# Fitting a nanobody to a clostridial helix-turn-helix protein

The site on this helix-turn-helix domain protein from Clostridium posed a problem of mixed chemistry. Its helices presented leucine, isoleucine and phenylalanine side chains among lysine, arginine and glutamine, so a nanobody had to cover hydrophobic surface while accommodating charged and polar neighbours. Every structure here was computed, and every binding outcome was inferred from those models without measurement.

Target sequence: MINILEKLHEKFLENESHERIKFLRRQNNLTIREAAEKSITTEKCWSDWEHGKVVPRDKNKKIIASVLGVDVETIFGTSQEVEEFIR

Starting nanobody: QVQLVESGGGLVQPGGSLRLSCAASGFIIANYPISWVRQAPGEGFEWVSSIFDDGEIKDGDSAKGRFTTSRDDAKNTLYLQMSNLQPEDTGVYYCATVKILSLRGLSISWGQGTQVTVSS

Here is the predicted structure of the unmutated complex.
Amino acid sequence: MINILEKLHEKFLENESHERIKFLRRQNNLTIREAAEKSITTEKCWSDWEHGKVVPRDKNKKIIASVLGVDVETIFGTSQEVEEFIR
Amino acid sequence: QVQLVESGGGLVQPGGSLRLSCAASGFIIANYPISWVRQAPGEGFEWVSSIFDDGEIKDGDSAKGRFTTSRDDAKNTLYLQMSNLQPEDTGVYYCATVKILSLRGLSISWGQGTQVTVSS
């Protein structure tokens, strides 16, 4: 595997959950408005999740993951769990 | 649906310059980290440079001081401006990106490459 691909994956995995939400929203070509609509929430609420101002509750973690097309662990897994997967 | 098409390669003399293009379709290039990678004859792939989704650029050792990476969001195109080319820069140049699928999974997209040959 090309080292650059591993570096990109590692950078994503080193991010905090709110940074991962922003990355994955952009990867899905969604605006904040579109993401909020798909999650049946407000733009402010989605923005607060992306900027780390509000930590989503467990029910909302599942909704966020579903909107972004990944499992909950991909967004909300801890740094230690992520390091273990890389190794 | 996702496509990357490299172009702009050719035969150039040592010390010359080339500008490579990577035209993207099926996705918004500014939303993804994108990299230039090259492969010399009989060798493995070498990272040349990356531009990240936040606009940060990082250069590999081979690119520092000689190559400039840029992106034109209106044209959905990545560029590599190469100067002071030397024979060891000969190879096929690719642009590549990744889509994150899970903690362990990613999907790779890259093009067919464009040949750069530096020879007197």

Numbering runs sequentially along each chain and follows no antibody scheme. Each variant was compared with the parent sequence, the best design up to that point, and all substitutions were in the binder.

## L101I

Leu101 in CDR3 only grazed target Val70 and Thr74. Its isomer left predicted affinity essentially unchanged and was not kept. Ile101 brushed Val70 alone, suggesting that branching mattered little at such a peripheral position.

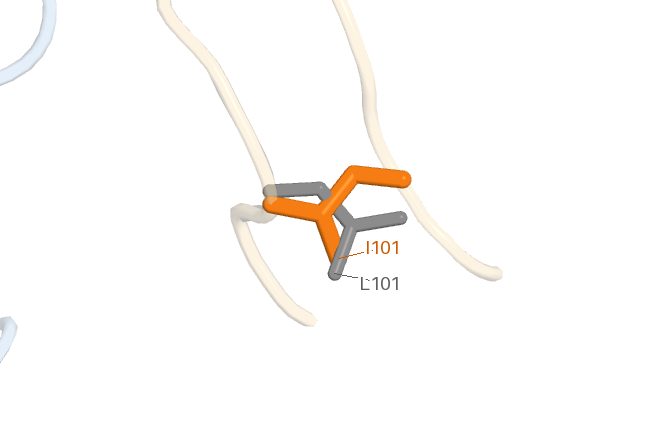
L101I, with the old side chain gray and the new one orange; target residues, blue in close-ups, are too distant to be drawn here. The close-ups each come from a single predicted structure, whose polar contacts are dashed; the text follows the consensus of the predictions, so the two can differ.

## Y32W

Tyr32 in CDR1 lay against target Gln27 and hydrogen-bonded to its backbone. Tryptophan was predicted to improve binding and entered the parent sequence. It preserved both interactions, while binder Ile28 gained a backbone hydrogen bond to target Asn29. The larger ring may have seated the loop better.

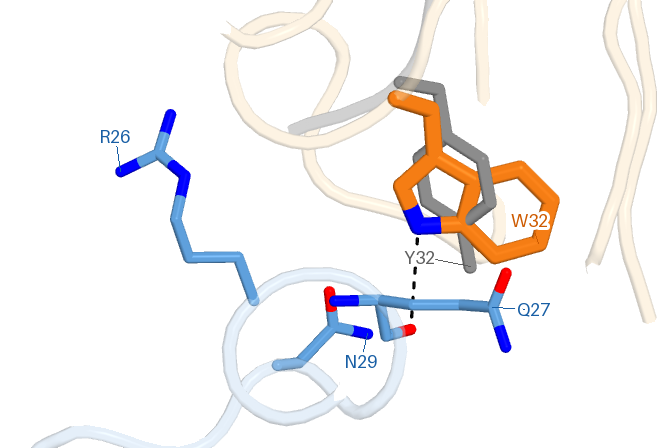
Y32W beside target Arg26, Gln27 and Asn29.

## N31Y + L101I

Asn31 in CDR1 hydrogen-bonded to the side chain and backbone of target Arg26, while Leu101 skimmed Val70. The variant outperformed its parent in silico, and both substitutions were carried forward. Tyr31 traded those hydrogen bonds for packing against Arg26 and Asn29. Since L101I had been neutral earlier, tyrosine probably supplied the gain, its ring suiting arginine's long side chain and flat charged tip.

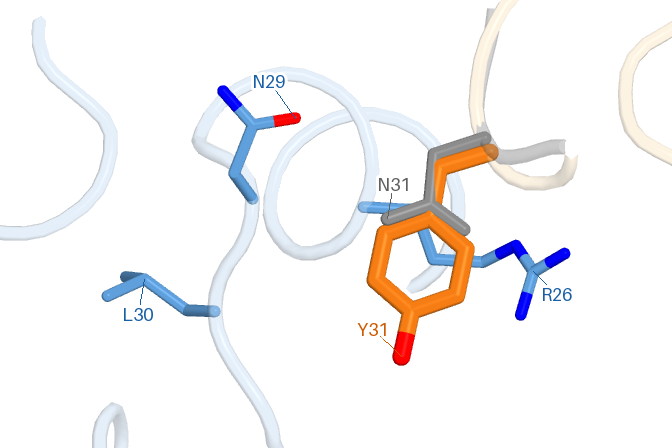
N31Y near target Arg26, Asn29 and Leu30.

## W32L + P33L

Trp32 hydrogen-bonded to target Gln27 and Asn29, and Pro33 rested on Leu8 and Phe23. Predicted affinity was higher with two leucines, which joined the parent sequence. Leu32 kept only its packing on Gln27. Leu33 contacted target Ile4 and Leu8, and binder Ser50 and Phe52 also reached Ile4. Better coverage of this hydrophobic patch may have outweighed the lost hydrogen bonds, though neither substitution was tested alone.

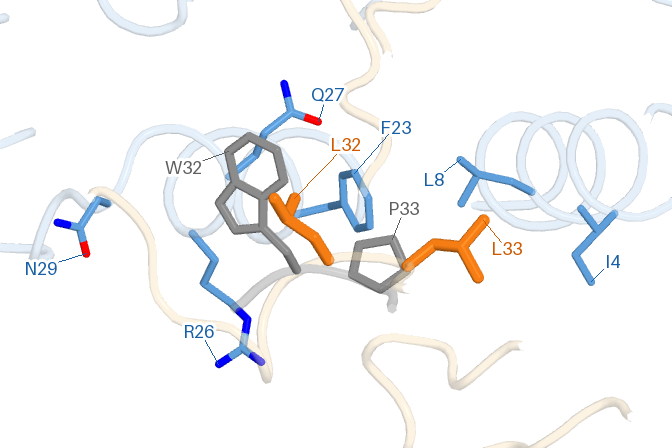
W32L + P33L with target Ile4, Leu8, Phe23 and Gln27.

## Y31W + L32V + I108F

Tyr31 packed against target Arg26 and Leu32 against Gln27, while Ile108 in CDR3 hardly reached Leu5. This variant scored below the parent and was dropped. Trp31 contacted Arg26 and Asn29, and Phe108 met Leu5, but the shorter Val32 nearly lost Gln27. Binder Leu33 also left Ile4, so the added aromatic surface may not have repaid the packing lost.

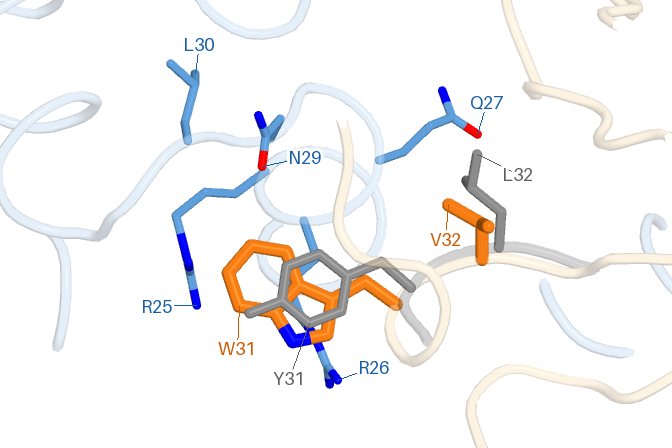
Y31W + L32V near target Arg26, Gln27 and Asn29.

## S50L + K58W + L106Q

In CDR2, Ser50 touched target Ile4, and Lys58 lay against Ile4 and the like-charged Lys7. Leu106 in CDR3 contacted Leu5. The combination was predicted to impair binding and was discarded. The pose shifted: Trp58 moved onto Leu8 and Lys11, Leu50 only grazed Leu8, and Gln106 hydrogen-bonded to His9. Binder Leu33 and Phe52 both lost Ile4, perhaps displaced by the added bulk.

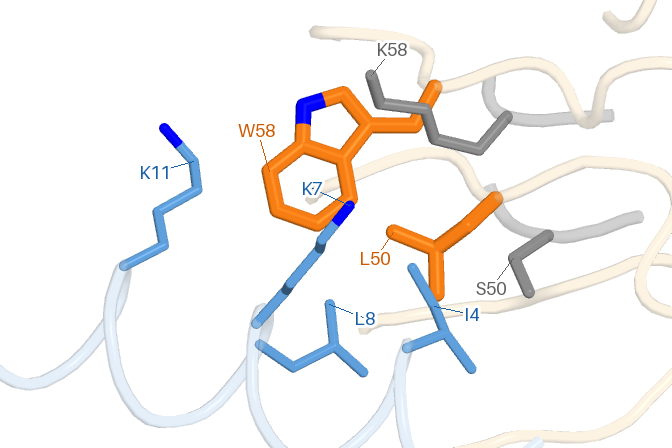
K58W + S50L with target Ile4, Lys7, Leu8 and Lys11.

## S102G + L106V

Ser102 in CDR3 brushed target Thr74, and Leu106 rested on Leu5. The variant scored level with the parent, which was retained. Gly102 made a backbone hydrogen bond to target His9, while the smaller Val106 drew back from Leu5. These effects may have cancelled, or both been minor.

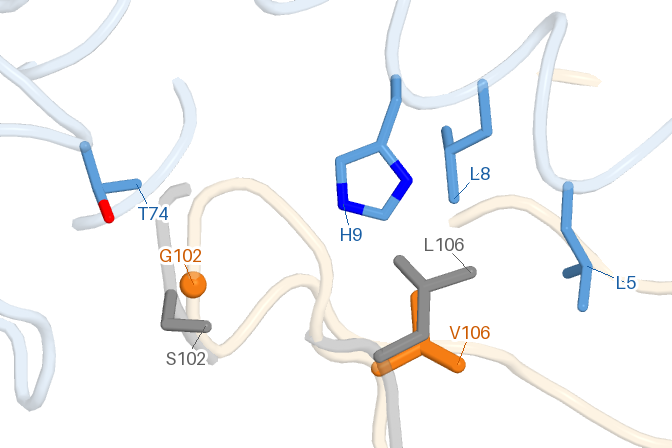
L106V + S102G near target Leu5, Leu8, His9 and Thr74.

## Y31V + K99S + R104K

Tyr31 covered target Arg26, while CDR3 residues Lys99 and Arg104 contacted Gln27 and Phe85. Predicted affinity was far lower, and the variant was rejected. The nanobody could not be placed reliably, leaving no contacts to interpret. Shortening side chains at both Arg26 and Gln27 was a plausible cause, but no single substitution could be blamed.

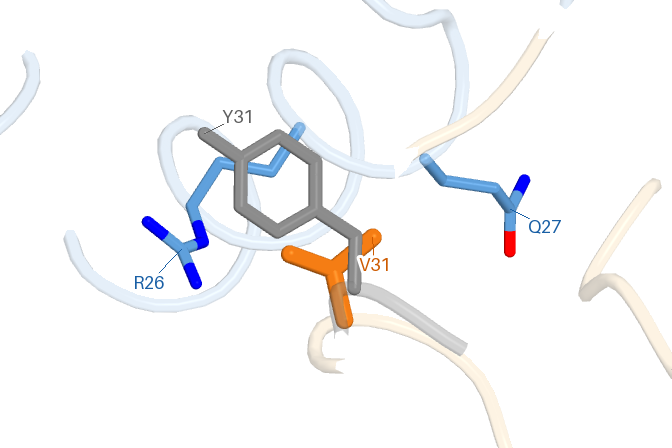
Y31V beside target Arg26 and Gln27.

## S102G

Here only Ser102, at the fringe of target Thr74, was replaced. Predicted binding hardly moved, and the parent stood. Gly102 skimmed His9, Val70 and Thr74 without a hydrogen bond, suggesting that the serine side chain had contributed little.

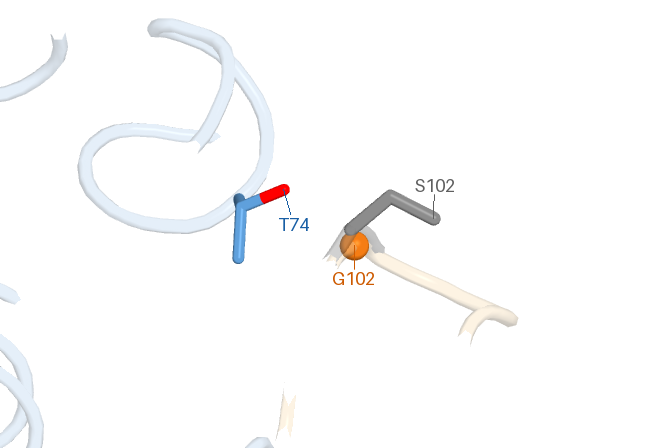
S102G beside target Thr74.

## K58H + L106V

Lys58 touched target Ile4 and sat close to the positive Lys7, while Leu106 contacted Leu5. The pair performed about as well as the parent in silico and was not adopted. His58 kept both contacts without the like-charge pairing, and Val106 only grazed His9. Any repulsion between the lysines was probably mild, or its relief was offset by lost packing.

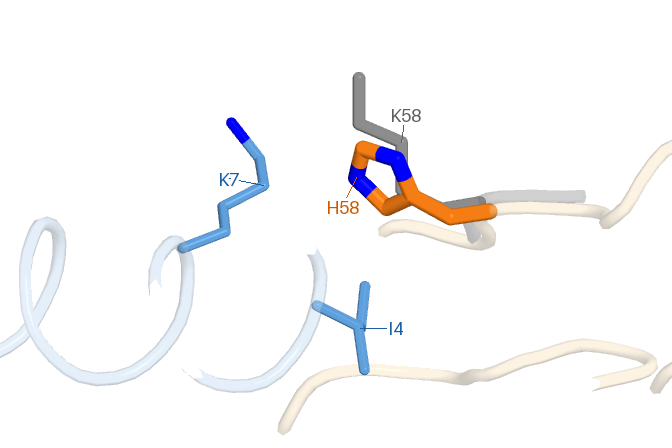
K58H near target Ile4 and Lys7.

## Y31S + F52I + E56D

Tyr31 lay on target Arg26. In CDR2, Phe52 spanned Ile4, Lys7, Leu8 and Lys11, and Glu56 formed a salt bridge with Lys11. The variant scored far below the parent and was discarded. Ser31 made only glancing contacts, and neither Ile52 nor Asp56 held a steady one. All three smaller side chains apparently fell short, even though aspartate preserved the charge.

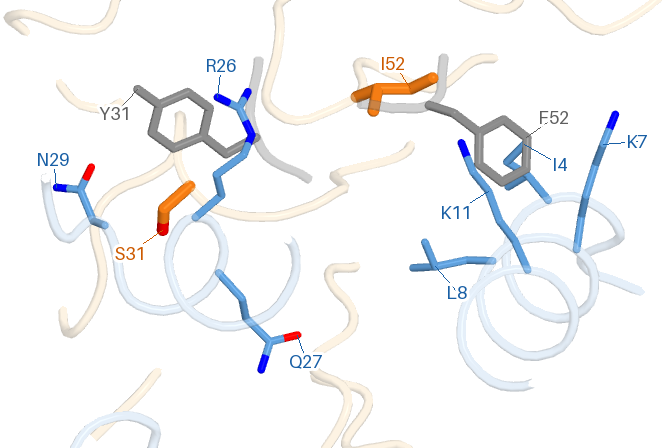
F52I + Y31S with target Ile4, Lys7, Leu8, Lys11 and Arg26.

## L33F + E56S

Leu33 sat on target Ile4 and Leu8, and Glu56 paired with Lys11. Together these substitutions were predicted to impair binding severely, so neither was kept. Phe33 retained both contacts, but Ser56 had no stable partner, and binder Leu32 and Ser50 lost Gln27 and Ile4, respectively. The missing salt bridge, crowding by the ring, or both could have been responsible.

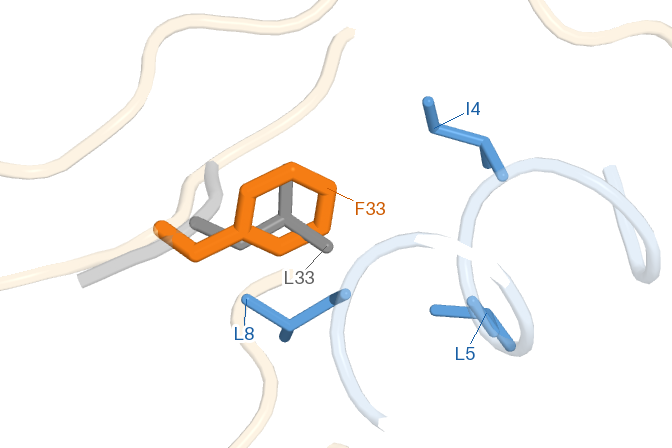
L33F against target Ile4, Leu5 and Leu8.

## L32M

Leu32 packed against target Gln27. Methionine underperformed in silico, so leucine stayed. Met32 made the same contact, and although binder Leu103 lost target Val82, that had also happened in neutral variants. The contacts did not explain this result.

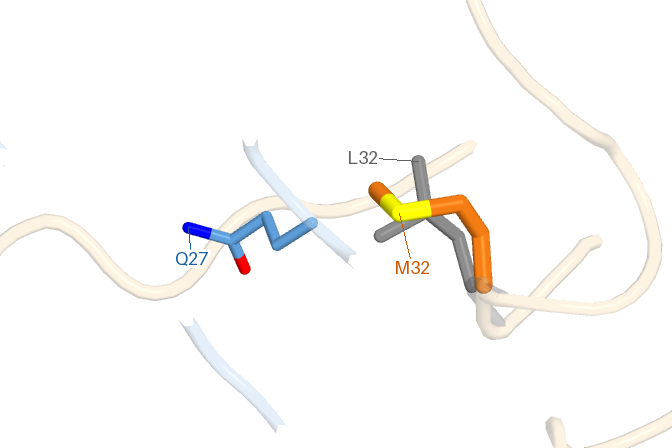
L32M beside target Gln27.

## D53H + S102G + L106V

Asp53 in CDR2 lay against target Phe23, Ser102 grazed Thr74, and Leu106 touched Leu5. This variant scored above the parent and replaced it. His53 contacted both Phe23 and Lys11, binder Asp54 gained Lys11, and the Gly102 backbone bonded to His9. Because S102G + L106V had been neutral on the same parent, the gain pointed to D53H. An imidazole ring probably suited the phenylalanine better than a carboxylate, which is costly to strip of water.

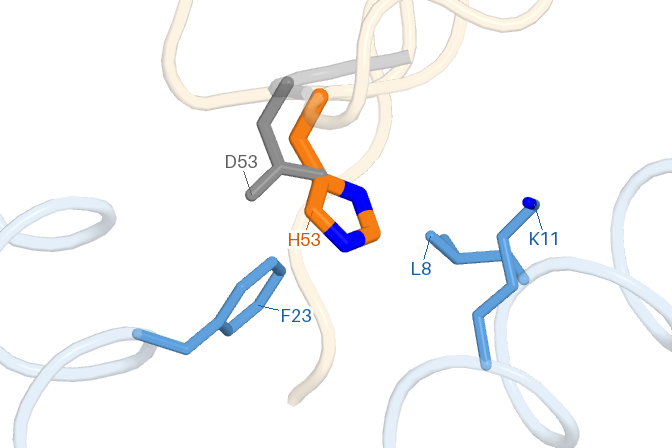
D53H with target Leu8, Lys11 and Phe23.

## G26T + V98I

Gly26 in CDR1 skirted target Asn29, and Val98 in CDR3 rested on Leu5 and Leu8. Predicted affinity was lower, and the parent was retained. Thr26 and Ile98 reproduced the old contacts, leaving the decline unexplained. Threonine may have strained the loop, or isoleucine overfilled a snug space.

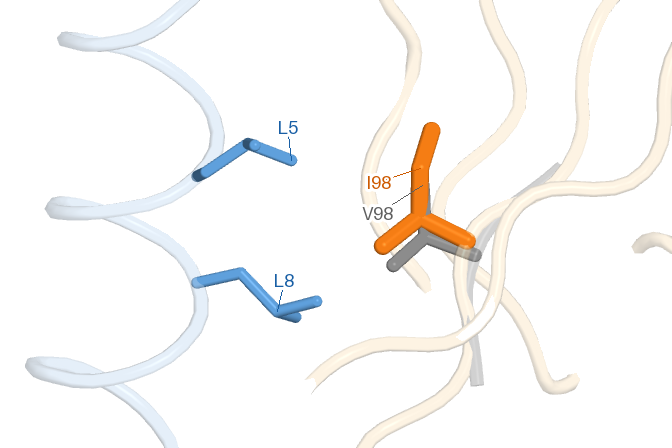
V98I against target Leu5 and Leu8.

## R104N

Arg104 hydrogen-bonded to the backbone of target Phe85 and Ile86 and leaned on Ile86. Asparagine made no appreciable difference to predicted binding and was not kept. Asn104 merely brushed His9, so the arginine's bonds near the target's C-terminus had probably added little.

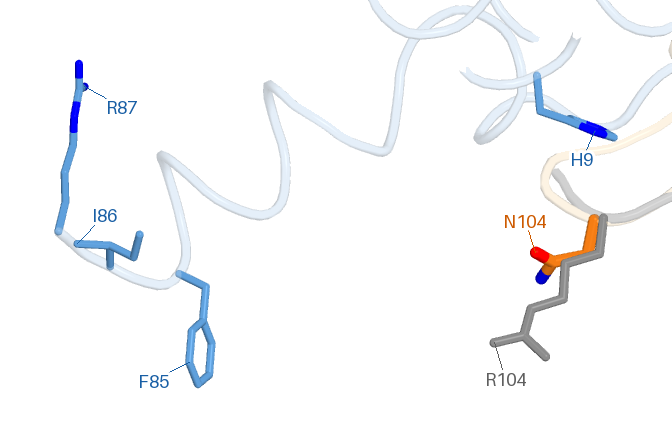
R104N with target His9, Phe85, Ile86 and Arg87.

## The final design

The best design came from the D53H + S102G + L106V variant and differed from the start by N31Y + Y32L + P33L + D53H + L101I + S102G + L106V. It scored far above the starting nanobody, with a confidently predicted interface.

Final sequence: QVQLVESGGGLVQPGGSLRLSCAASGFIIAYLLISWVRQAPGEGFEWVSSIFHDGEIKDGDSAKGRFTTSRDDAKNTLYLQMSNLQPEDTGVYYCATVKIIGLRGVSISWGQGTQVTVSS

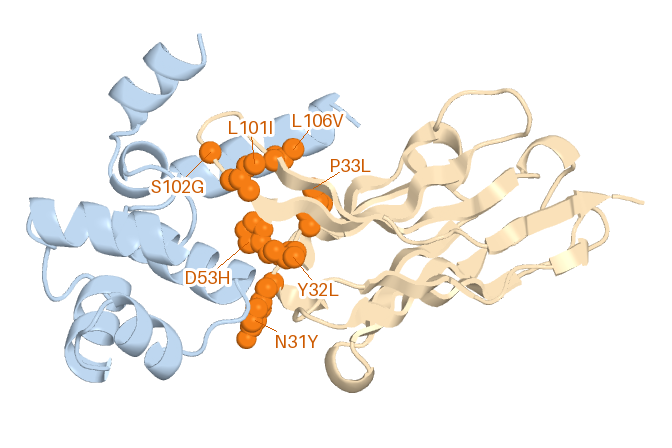
The final complex, with the target pale blue, the binder pale orange and side chains that differ from the start as orange spheres.

## What this target wants from a binder

The predictions favored hydrophobic coverage of the target's first helix, with binder Leu33, Trp47, Phe52, Val98 and Ile100 spread over Ile4, Leu5, Leu8 and Phe12. Binder Leu103 extended the interface to target Val82 and Phe85, and made backbone hydrogen bonds to His9 and Thr74.

Around that core, the models preferred rings and well-placed charge: binder Tyr31 on target Arg26, His53 against Phe23 and Lys11, and the acidic Asp54 and Glu56 paired with Lys11. At position 32, leucine scored above methionine against target Gln27. Binder positions 101, 102, 104 and 106 tolerated the modest changes that could be assessed, and an extra hydrogen bond was no guarantee of a predicted gain.

The largest predicted losses came in variants that shortened binder Tyr31, Phe52, Glu56 or Lys99, and variants adding bulk at 33, 50, 58 or 98 also scored lower. Those substitutions all came in combinations, so the models argue for avoiding them without establishing the cost of each.